Changing a nanobody at its interface with a bacterial condensation domain-containing protein

The target is a bacterial condensation domain-containing protein, possibly just one domain of it: MVLRSVSPSADIGSLRMWHVTLTVSGESQPIDHVRQALERLSHAHPFLLEARYGNDRAELRYWEEAEGMDAAVAIASAMWGTNERSSRLPGWDVVGLQVLDRQTYLLHEPLRVLPPEGRIAPF

The binder is a nanobody (VHH) that starts as: QLQLVESGGGLVQAGGSLRLSCTASGSTSVMGWFRQGPGKEREFVASIVVRVGETYYVDSVKGRFTISRDNAKNTLYLQMNSLKSEDTAVYYCAAKEIGSLTGEVHWGKGTRVTVSS

Structure prediction before any mutation:
């Protein structure tokens, strides 16, 4: 059986946290259009830590729970394509992906806080 | 399905304090508080990644609000100090269920906080 939400053998103690940075890019759009699209995305993904954007790209950051790196990458790689609200930016595709376990992430950004402008802001 | 029940809202004078509670019916991977003021969009206030204990705050509440969790009680707290009239809103608890493949977020019904000047 393929478990779709939580593996019984991967109870709470065996699941790990992964910091994901997902970069999407496509044809240039007016900056306000991109902002509005990401604001709609944030309603569907309210635990998004941060989104940064420009006319032709955006970076999305969040925590993902998974048993291992391969699972975390698979979930993150599918995130953009399974979100129907991301279709407000037609032709934008995933162009970058960083997945770090909690310990590795904390070595690089241990005290990151949300930016003063809020969770969704220009680069 | 995961259920979230908030309590602790009320009327308080500016400068005062309140503590909100949210009890979850099951295991969660991330929990947070959101608020919606009159005529405004719902906005993020604070979150906690349950298993690692990392906390995040919107800048406007940093230093005044503290998110915490009692794992034994499956209860999320928001300690709100130095309250301002701008903090008046309905506060919602939100959570993701552990292992959710769809990323579905569950919401409480909300608890009203009114800060009088």
């Amino acid at each position: 059986m393929v478990l779709r939400s939580v593996s019984p053998s991967a109870d709470i103690g065996s699941l790990r946290m992964w910091h994901v940075t997902l970069t999407v890019s496509g044809e240039s759009q007016p900056i306000d259009h991109v902002r509005q699209a990401l604001e709609r995305l944030s309603h569907a993904h309210p635990f998004l830590l941060e989104a940064r954007y420009g006319n032709d790209r955006a970076e999305l950051r969040y925590w993902e729970e998974a048993e291992g790196m391969d699972a975390a990458v698979a979930i993150a790689s599918a995130m953009w394509g399974t979100n129907e609200r991301s279709s407000r930016l037609p032709g934008w595709d995933v162009v970058g992906l960083q997945v770090l376990d909690r310990q590795t992430y904390l070595l690089h950004e241990p005290l990151r806080v949300l930016p003063p402008e809020g969770r969704i802001a220009p680069f | 399905q995961l259920q979230l029940v908030e309590s602790g809202g009320g009327l308080v004078q500016a400068g005062g304090s309140l503590r909100l509670s949210c009890t979850a019916s099951g295991s969660t991977s991330v929990m947070g508080w959101f608020r919606q003021g009159p005529g405004k969009e719902r906005e993020f206030v604070a979150s906690i990644v349950v298993r690692v204990g990392e906390t995040y705050y919107v800048d406007s509440v940093k230093g005044r609000f503290t998110i915490s969790r009692d794992n034994a009680k499956n209860t999320l707290y928001l300690q709100m100090n130095s309250l301002k009239s701008e903090d008046t809103a309905v506060y919602y608890c939100a959570a993701k269920e552990i292992g959710s493949l769809t990323g579905e977020v569950h919401w409480g019904k909300g608890t009203r906080v009114t800060v009088s000047s």

Numbering runs sequentially along each chain, with no antibody scheme. In the starting model, target loop residues P46 and F47 sit against a patch formed by binder V30, F34, S47, A94, K96, V105 and W107. Binder V49 and Y56 cover the target's strand residues M17, L49 and W63, while binder R51 and E54 form salt bridges with target E65 and R102, respectively.

All structures here are computer models, and every effect on binding is predicted from them rather than measured. Each trial changes the binder and is compared with the baseline, the best design up to that point.

Trial 1 makes T102N, and predicted affinity increases. Neither threonine nor asparagine holds a steady contact with the target. Elsewhere, binder V52 gains packing on target W63, binder R51 stops packing on target L15, and the salt bridge from binder E54 to target R102 is lost. These shifts do not clearly explain the gain. T102N enters the baseline.

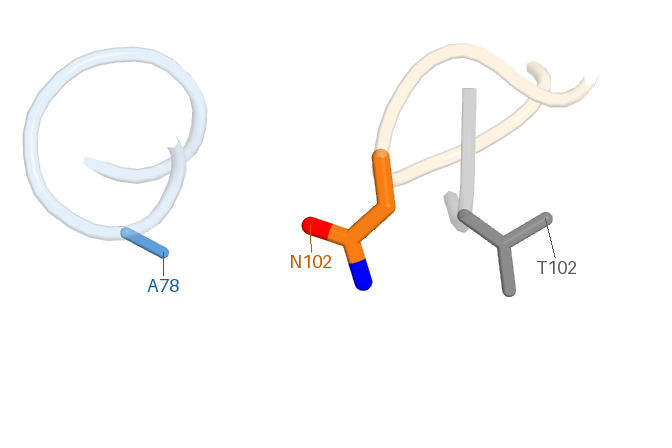
T102N near target A78, with the old side chain in gray, the new one in orange and the target in blue. Throughout, dashed lines are the polar contacts of just the one model drawn; only those that persist from model to model count as bonds in the text.

With R51L in trial 2, predicted affinity increases greatly. The arginine forms a hydrogen bond to the backbone of target L15 and a salt bridge with target E65; leucine gives these up and rests against target M17. Polar contacts must repay the cost of stripping water from the groups involved, so a nonpolar side chain beside methionine may be the better bargain here. R51L is carried forward.

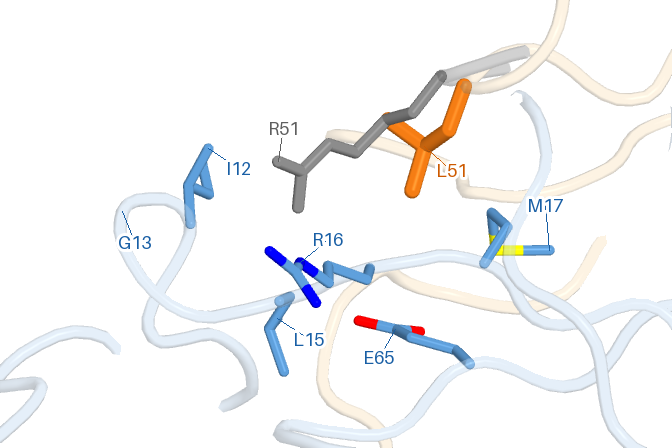
R51L among target I12, L15, M17 and E65.

Trial 3 tries M31W, and predicted affinity is essentially unchanged. Methionine only grazes target F47, and tryptophan does no more, so the larger ring apparently finds no additional surface to cover. The baseline keeps M31.

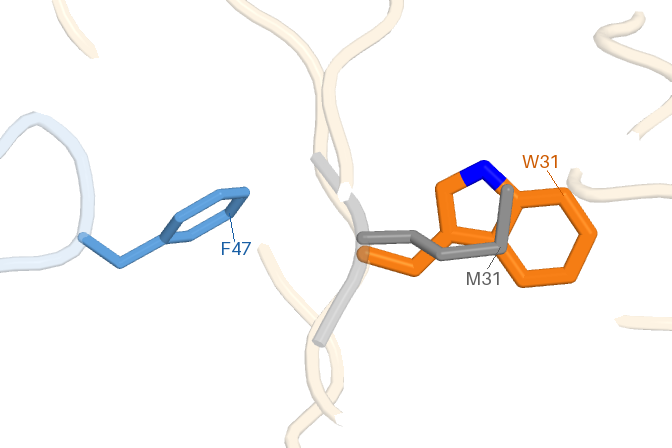
M31W beside target F47.

In trial 4, I98Y decreases predicted affinity. Isoleucine lies at the fringe of target I12, L15 and E65, whereas tyrosine packs against L15 and E65 and hydrogen-bonds to the L15 backbone. The added contacts do not account for the loss, though fitting a large ring beside a carboxylate may carry a cost. I98 stays.

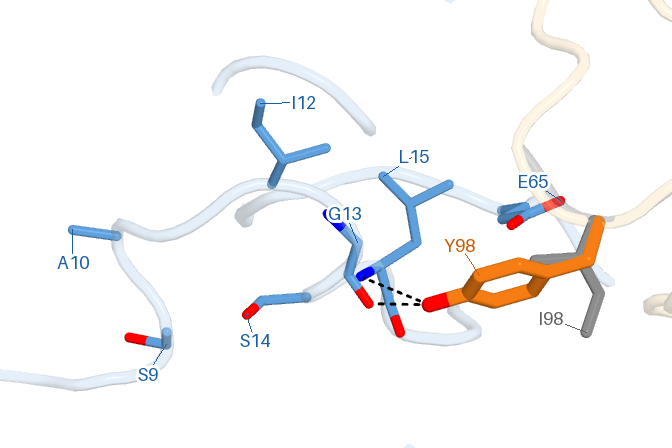
I98Y with target I12, L15, E65 and nearby residues.

Trial 5 introduces A94Y, and predicted affinity decreases sharply. The alanine methyl group sits directly against target F47, and with tyrosine there the binder can no longer be placed with confidence. The likely reason is that the new ring claims space the target's phenylalanine needs. A94 is retained.

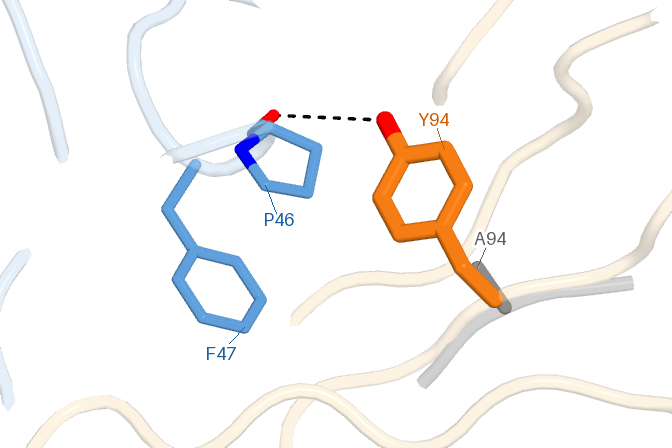
A94Y next to target P46 and F47.

L51F, in trial 6, brings a decrease in predicted affinity. Leucine's packing on target M17 gives way to phenylalanine's on target A10, with a backbone hydrogen bond to target R102. Binder V52 also loses its contact with M17. This suggests that being hydrophobic is not enough, and that leucine's shape suits the methionine better. The baseline keeps L51.

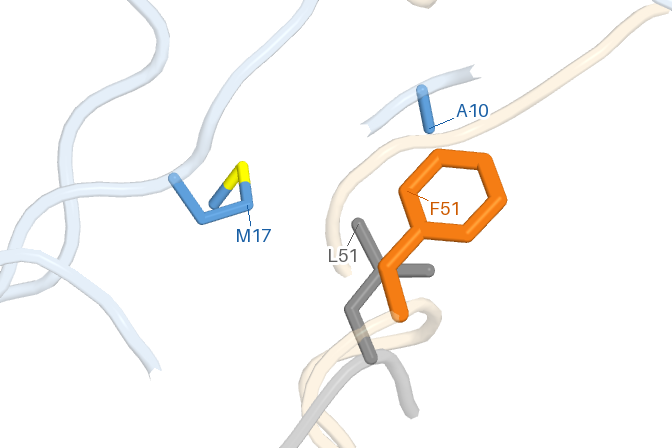
L51F with target A10 and M17.

Trial 7 combines V30Y, L51N and V105Y, and predicted affinity decreases greatly. Binder Y30 extends the valine's contact with target F47 to M17 and W63, and hydrogen-bonds to the target backbone at W63 and E64. Binder Y105 keeps target P46 and F47 and adds A44 and H45, with a hydrogen bond to the histidine. Against that, binder N51 hardly reaches target M17, and binder F34 and K96 come off target F47. The disturbed packing may outweigh the new contacts, but no single change can be blamed. None is kept.

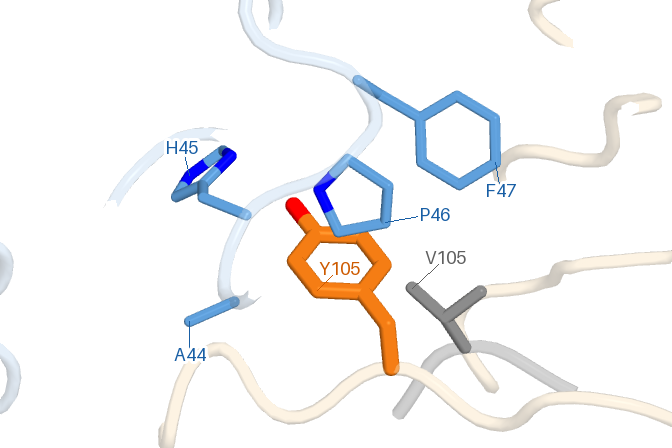
V105Y against target A44, H45, P46 and F47.

Trial 8 makes G32V, with a large decrease in predicted affinity. The glycine lies just within reach of target F47, and the valine variant has no reliable bound arrangement. There may be no room for a branched side chain, either against F47 or within the nanobody itself. G32 remains.

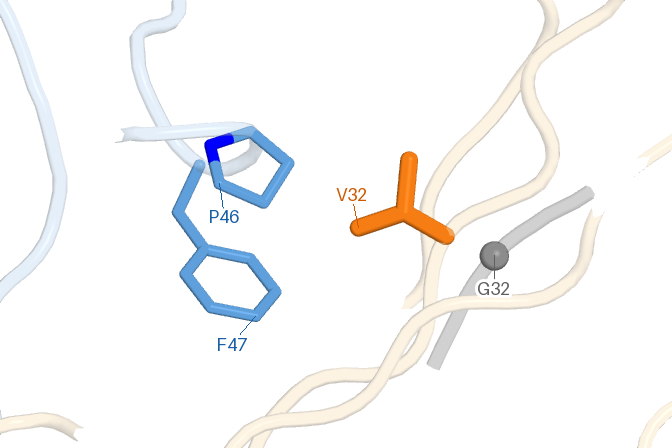
G32V near target P46 and F47.

G32Y, A95L and G99Q come together in trial 9, and predicted affinity decreases steeply. In the baseline, binder G32 and A95 brush target F47, and the backbone of binder G99 hydrogen-bonds to target E65. The variant's placement is too uncertain to assign contacts. Crowding at binder position 32 would agree with trial 8, although the other changes could contribute. All three are dropped.

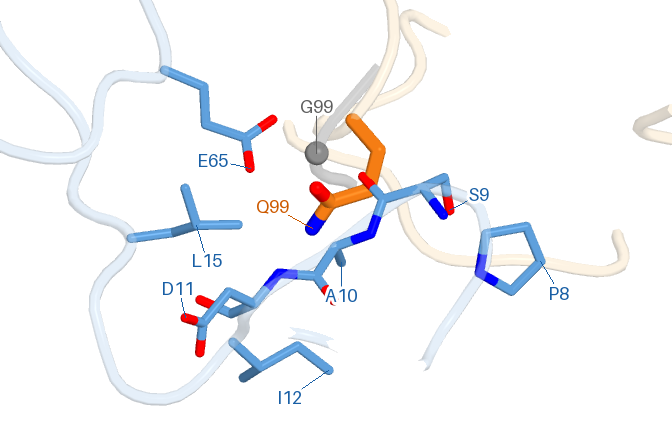
G99Q, with the variant laid onto the earlier design's pose, near target P8 to I12, L15 and E65.

Trial 10 makes L101I, and predicted affinity increases. Neither isomer has a persistent target contact in these models, and the only new interaction is binder E54 lying against target L106. Branching closer to the backbone might alter the shape of the binder's loop, but the contacts leave the cause open. L101I joins the baseline.

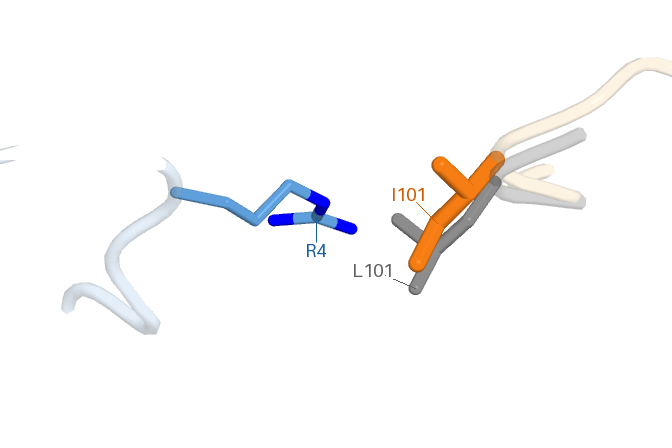
L101I with target R4.

For G99A in trial 11, predicted affinity decreases. Glycine and alanine make the same backbone hydrogen bond to target E65, so the contacts offer no explanation; the methyl group gains no visible interaction in this setting. The baseline is left as it is.

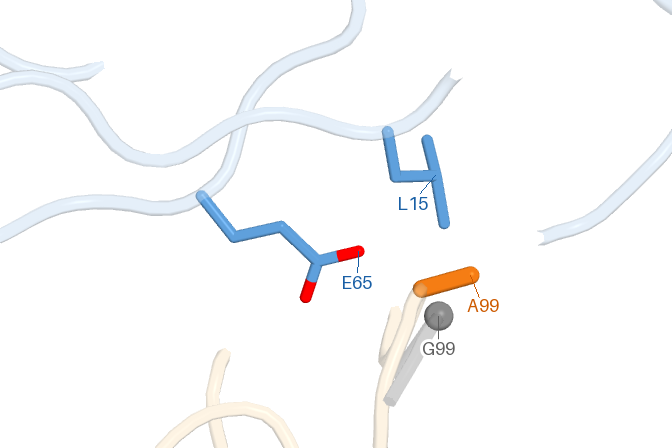
G99A beside target L15 and E65.

Trial 12 tries E54I, which leaves predicted affinity about level. Glutamate leans on target L106, and isoleucine leans on the neighboring Y105 instead. Trading the charge for a nonpolar group seems to matter little, which fits the earlier loss of this glutamate's salt bridge. E54 stays.

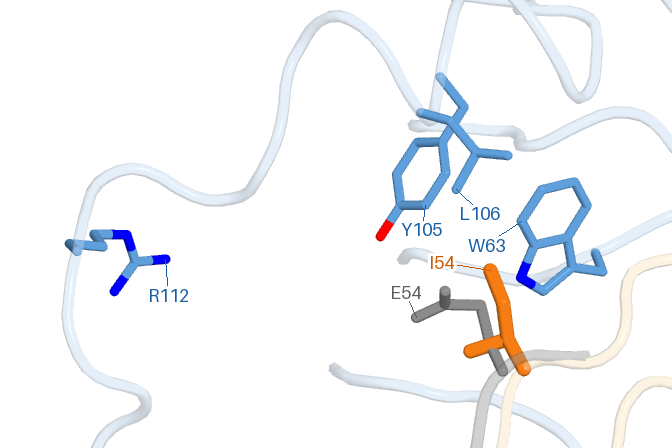
E54I among target W63, Y105, L106 and R112.

Trial 13 brings S29Q, A94V and I101Y, and predicted affinity decreases sharply. Beforehand, binder S29 lightly touches target M17 and E65, binder A94 packs against target F47, and binder I101 has no stable partner. Afterward, the model gives no dependable picture of the complex. Extra bulk at position 94 is a plausible cause, given trial 5, but the valine is not tested alone. The set is discarded.

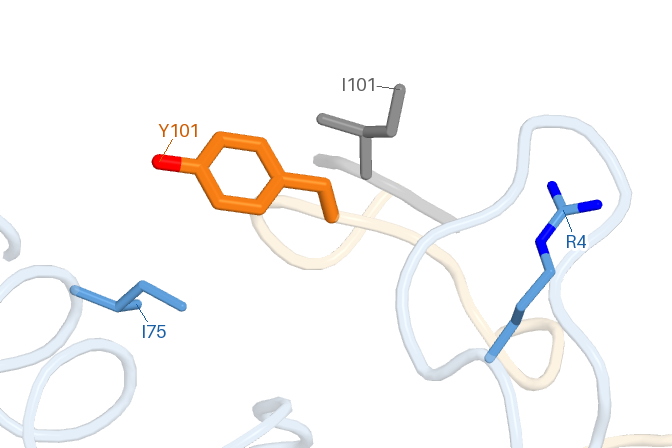
I101Y with target R4 and I75.

In trial 14, V50I, G53D and G99A together increase predicted affinity. Binder positions 50 and 53 have no lasting target contact before or after, yet the binder shifts on the target. Binder A99 keeps the backbone hydrogen bond to target E65 and adds a main-chain to main-chain bond with it. Binder S29 now hydrogen-bonds to that same glutamate, binder I98 packs against it, and binder S100 hydrogen-bonds to target E64. Packing is lost between binder E54 and target L106, and between binder V105 and target F47.

The new network around target E64 and E65 plausibly supplies the gain. Since G99A alone is unfavorable in trial 11, one or both of its companions must matter, perhaps by reshaping the binder's loops. All three changes pass into the baseline.

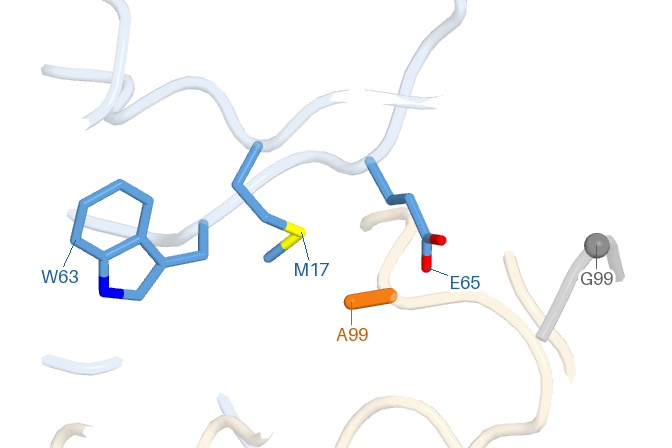
G99A, with the old binder laid onto the new pose, near target M17, W63 and E65.

Trial 15 makes E97D, and predicted affinity decreases greatly. The glutamate only skims target E65, yet shortening it by a methylene leaves the binder without a well-defined position. So light a contact cannot explain this; the longer side chain may help support the binder's own loop. E97 is retained.

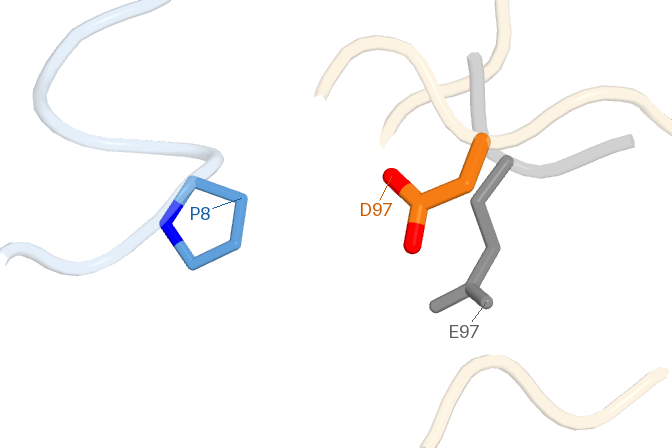
E97D with target P8.

After I98R in trial 16, predicted affinity holds roughly steady. Arginine packs on target L15 and E65 just as isoleucine does, presumably through its aliphatic stem, and no salt bridge to the glutamate appears. The baseline keeps I98.

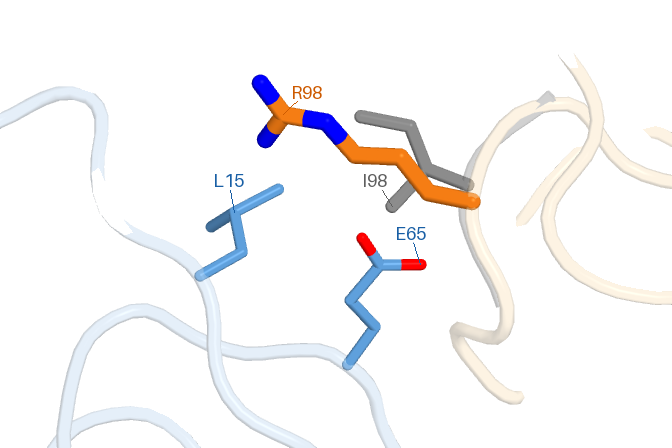
I98R against target L15 and E65.

Trial 17 tests A99N, and predicted affinity decreases. Asparagine reaches target L15 and retains a backbone hydrogen bond to target E65, but the binder shifts and the main-chain pairing with E65 breaks. The links from binder S29 and I98 to target E65, and from binder S100 to target E64, go too. New packing of binder D59 on target P116 and binder V105 on target F47 apparently fails to compensate. A99 stays.

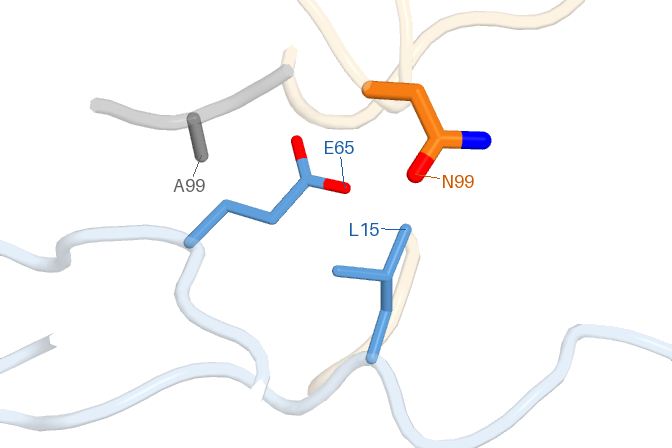
A99N, with the old binder laid onto the new pose, beside target L15 and E65.

V105L, in trial 18, causes a large decrease in predicted affinity. Valine sits against target P46, while the leucine variant cannot be positioned reliably. The fit against the rigid proline ring may be too close for a longer, differently branched side chain. V105 is kept.

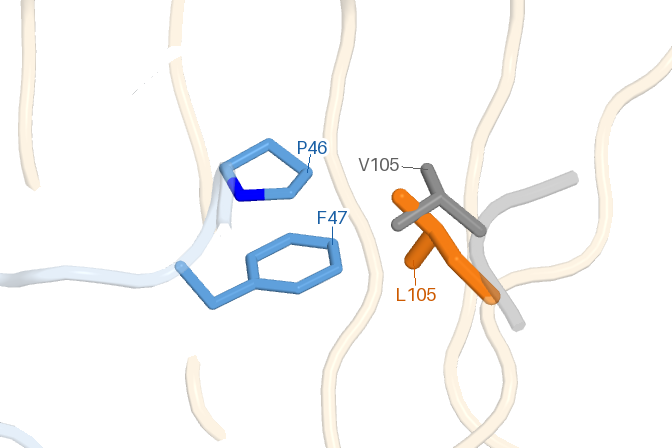
V105L next to target P46 and F47.

Trial 19 makes I101R, and predicted affinity decreases. In the current baseline, unlike the earlier models, binder I101 is well engaged: its side chain nestles against target H45, Y62 and M79, and its backbone hydrogen-bonds to target H45 and E64. Arginine holds none of these contacts. Target E65 also loses its hydrogen bond with binder S29, its packing with binder I98 and its main-chain pairing with binder A99. A long, charged side chain probably suits this largely nonpolar patch poorly and unsettles the surrounding loop. I101 remains.

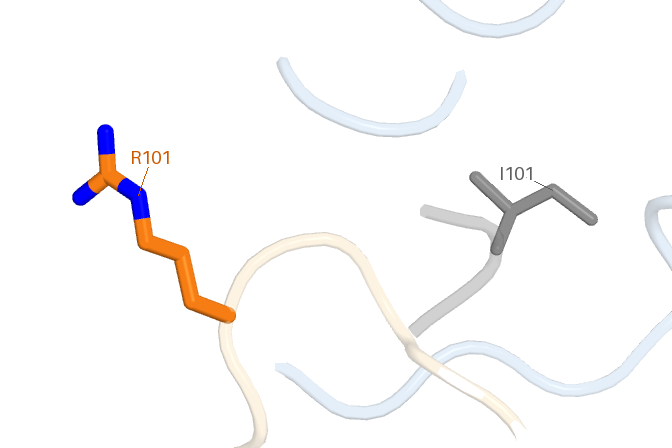
I101R, with the old binder laid onto the new pose and no target residue close enough to draw.

The best design overall is the one from trial 14. It carries V50I, R51L, G53D, G99A, L101I and T102N, its interface is modelled with confidence, and its predicted affinity is far above that of the start. Its sequence is: QLQLVESGGGLVQAGGSLRLSCTASGSTSVMGWFRQGPGKEREFVASIVILVDETYYVDSVKGRFTISRDNAKNTLYLQMNSLKSEDTAVYYCAAKEIASINGEVHWGKGTRVTVSS

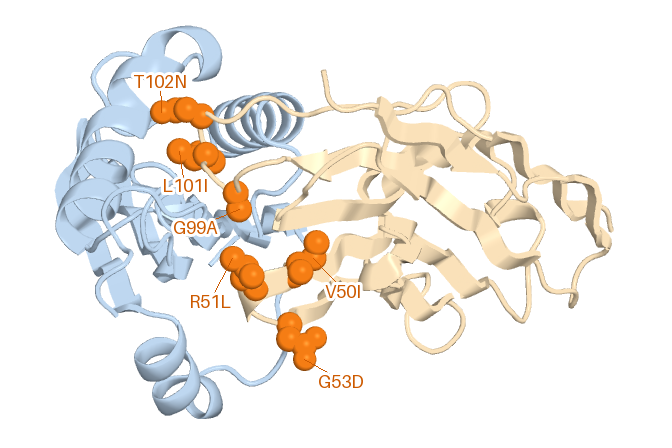
The whole final complex, with the target in pale blue, the binder in pale orange and the side chains that differ from the start as orange spheres.

The predictions favor a binder that fits closely around target P46 and F47. Binder V30, F34, S47, A94 and K96 surround the phenylalanine, while F34, V105 and W107 cover the proline. This patch does best with glycine at binder position 32, alanine at 94 and valine at 105; every variant that enlarges one of them is predicted to bind far more weakly. On the target's strands, the models prefer leucine at binder position 51 against target M17, over arginine or phenylalanine, with binder V49, V52 and Y56 engaging target W63.

At target E64 and E65, the predictions favor hydrogen bonds from binder S29, S100 and the backbone of positions 99 and 101, with no need for a salt bridge. That arrangement comes with a small alanine at binder position 99, in the company of I50 and D53, and with isoleucine at 101 against target H45, Y62 and M79. On the binder, the changes to avoid here are aspartate at 97, tyrosine at 98, asparagine at 99 and arginine at 101, whereas M31W, E54I and I98R are tolerated without benefit. Across the site, the models favor side chains that preserve the close packing and backbone hydrogen bonds over larger ones that merely touch more of the target.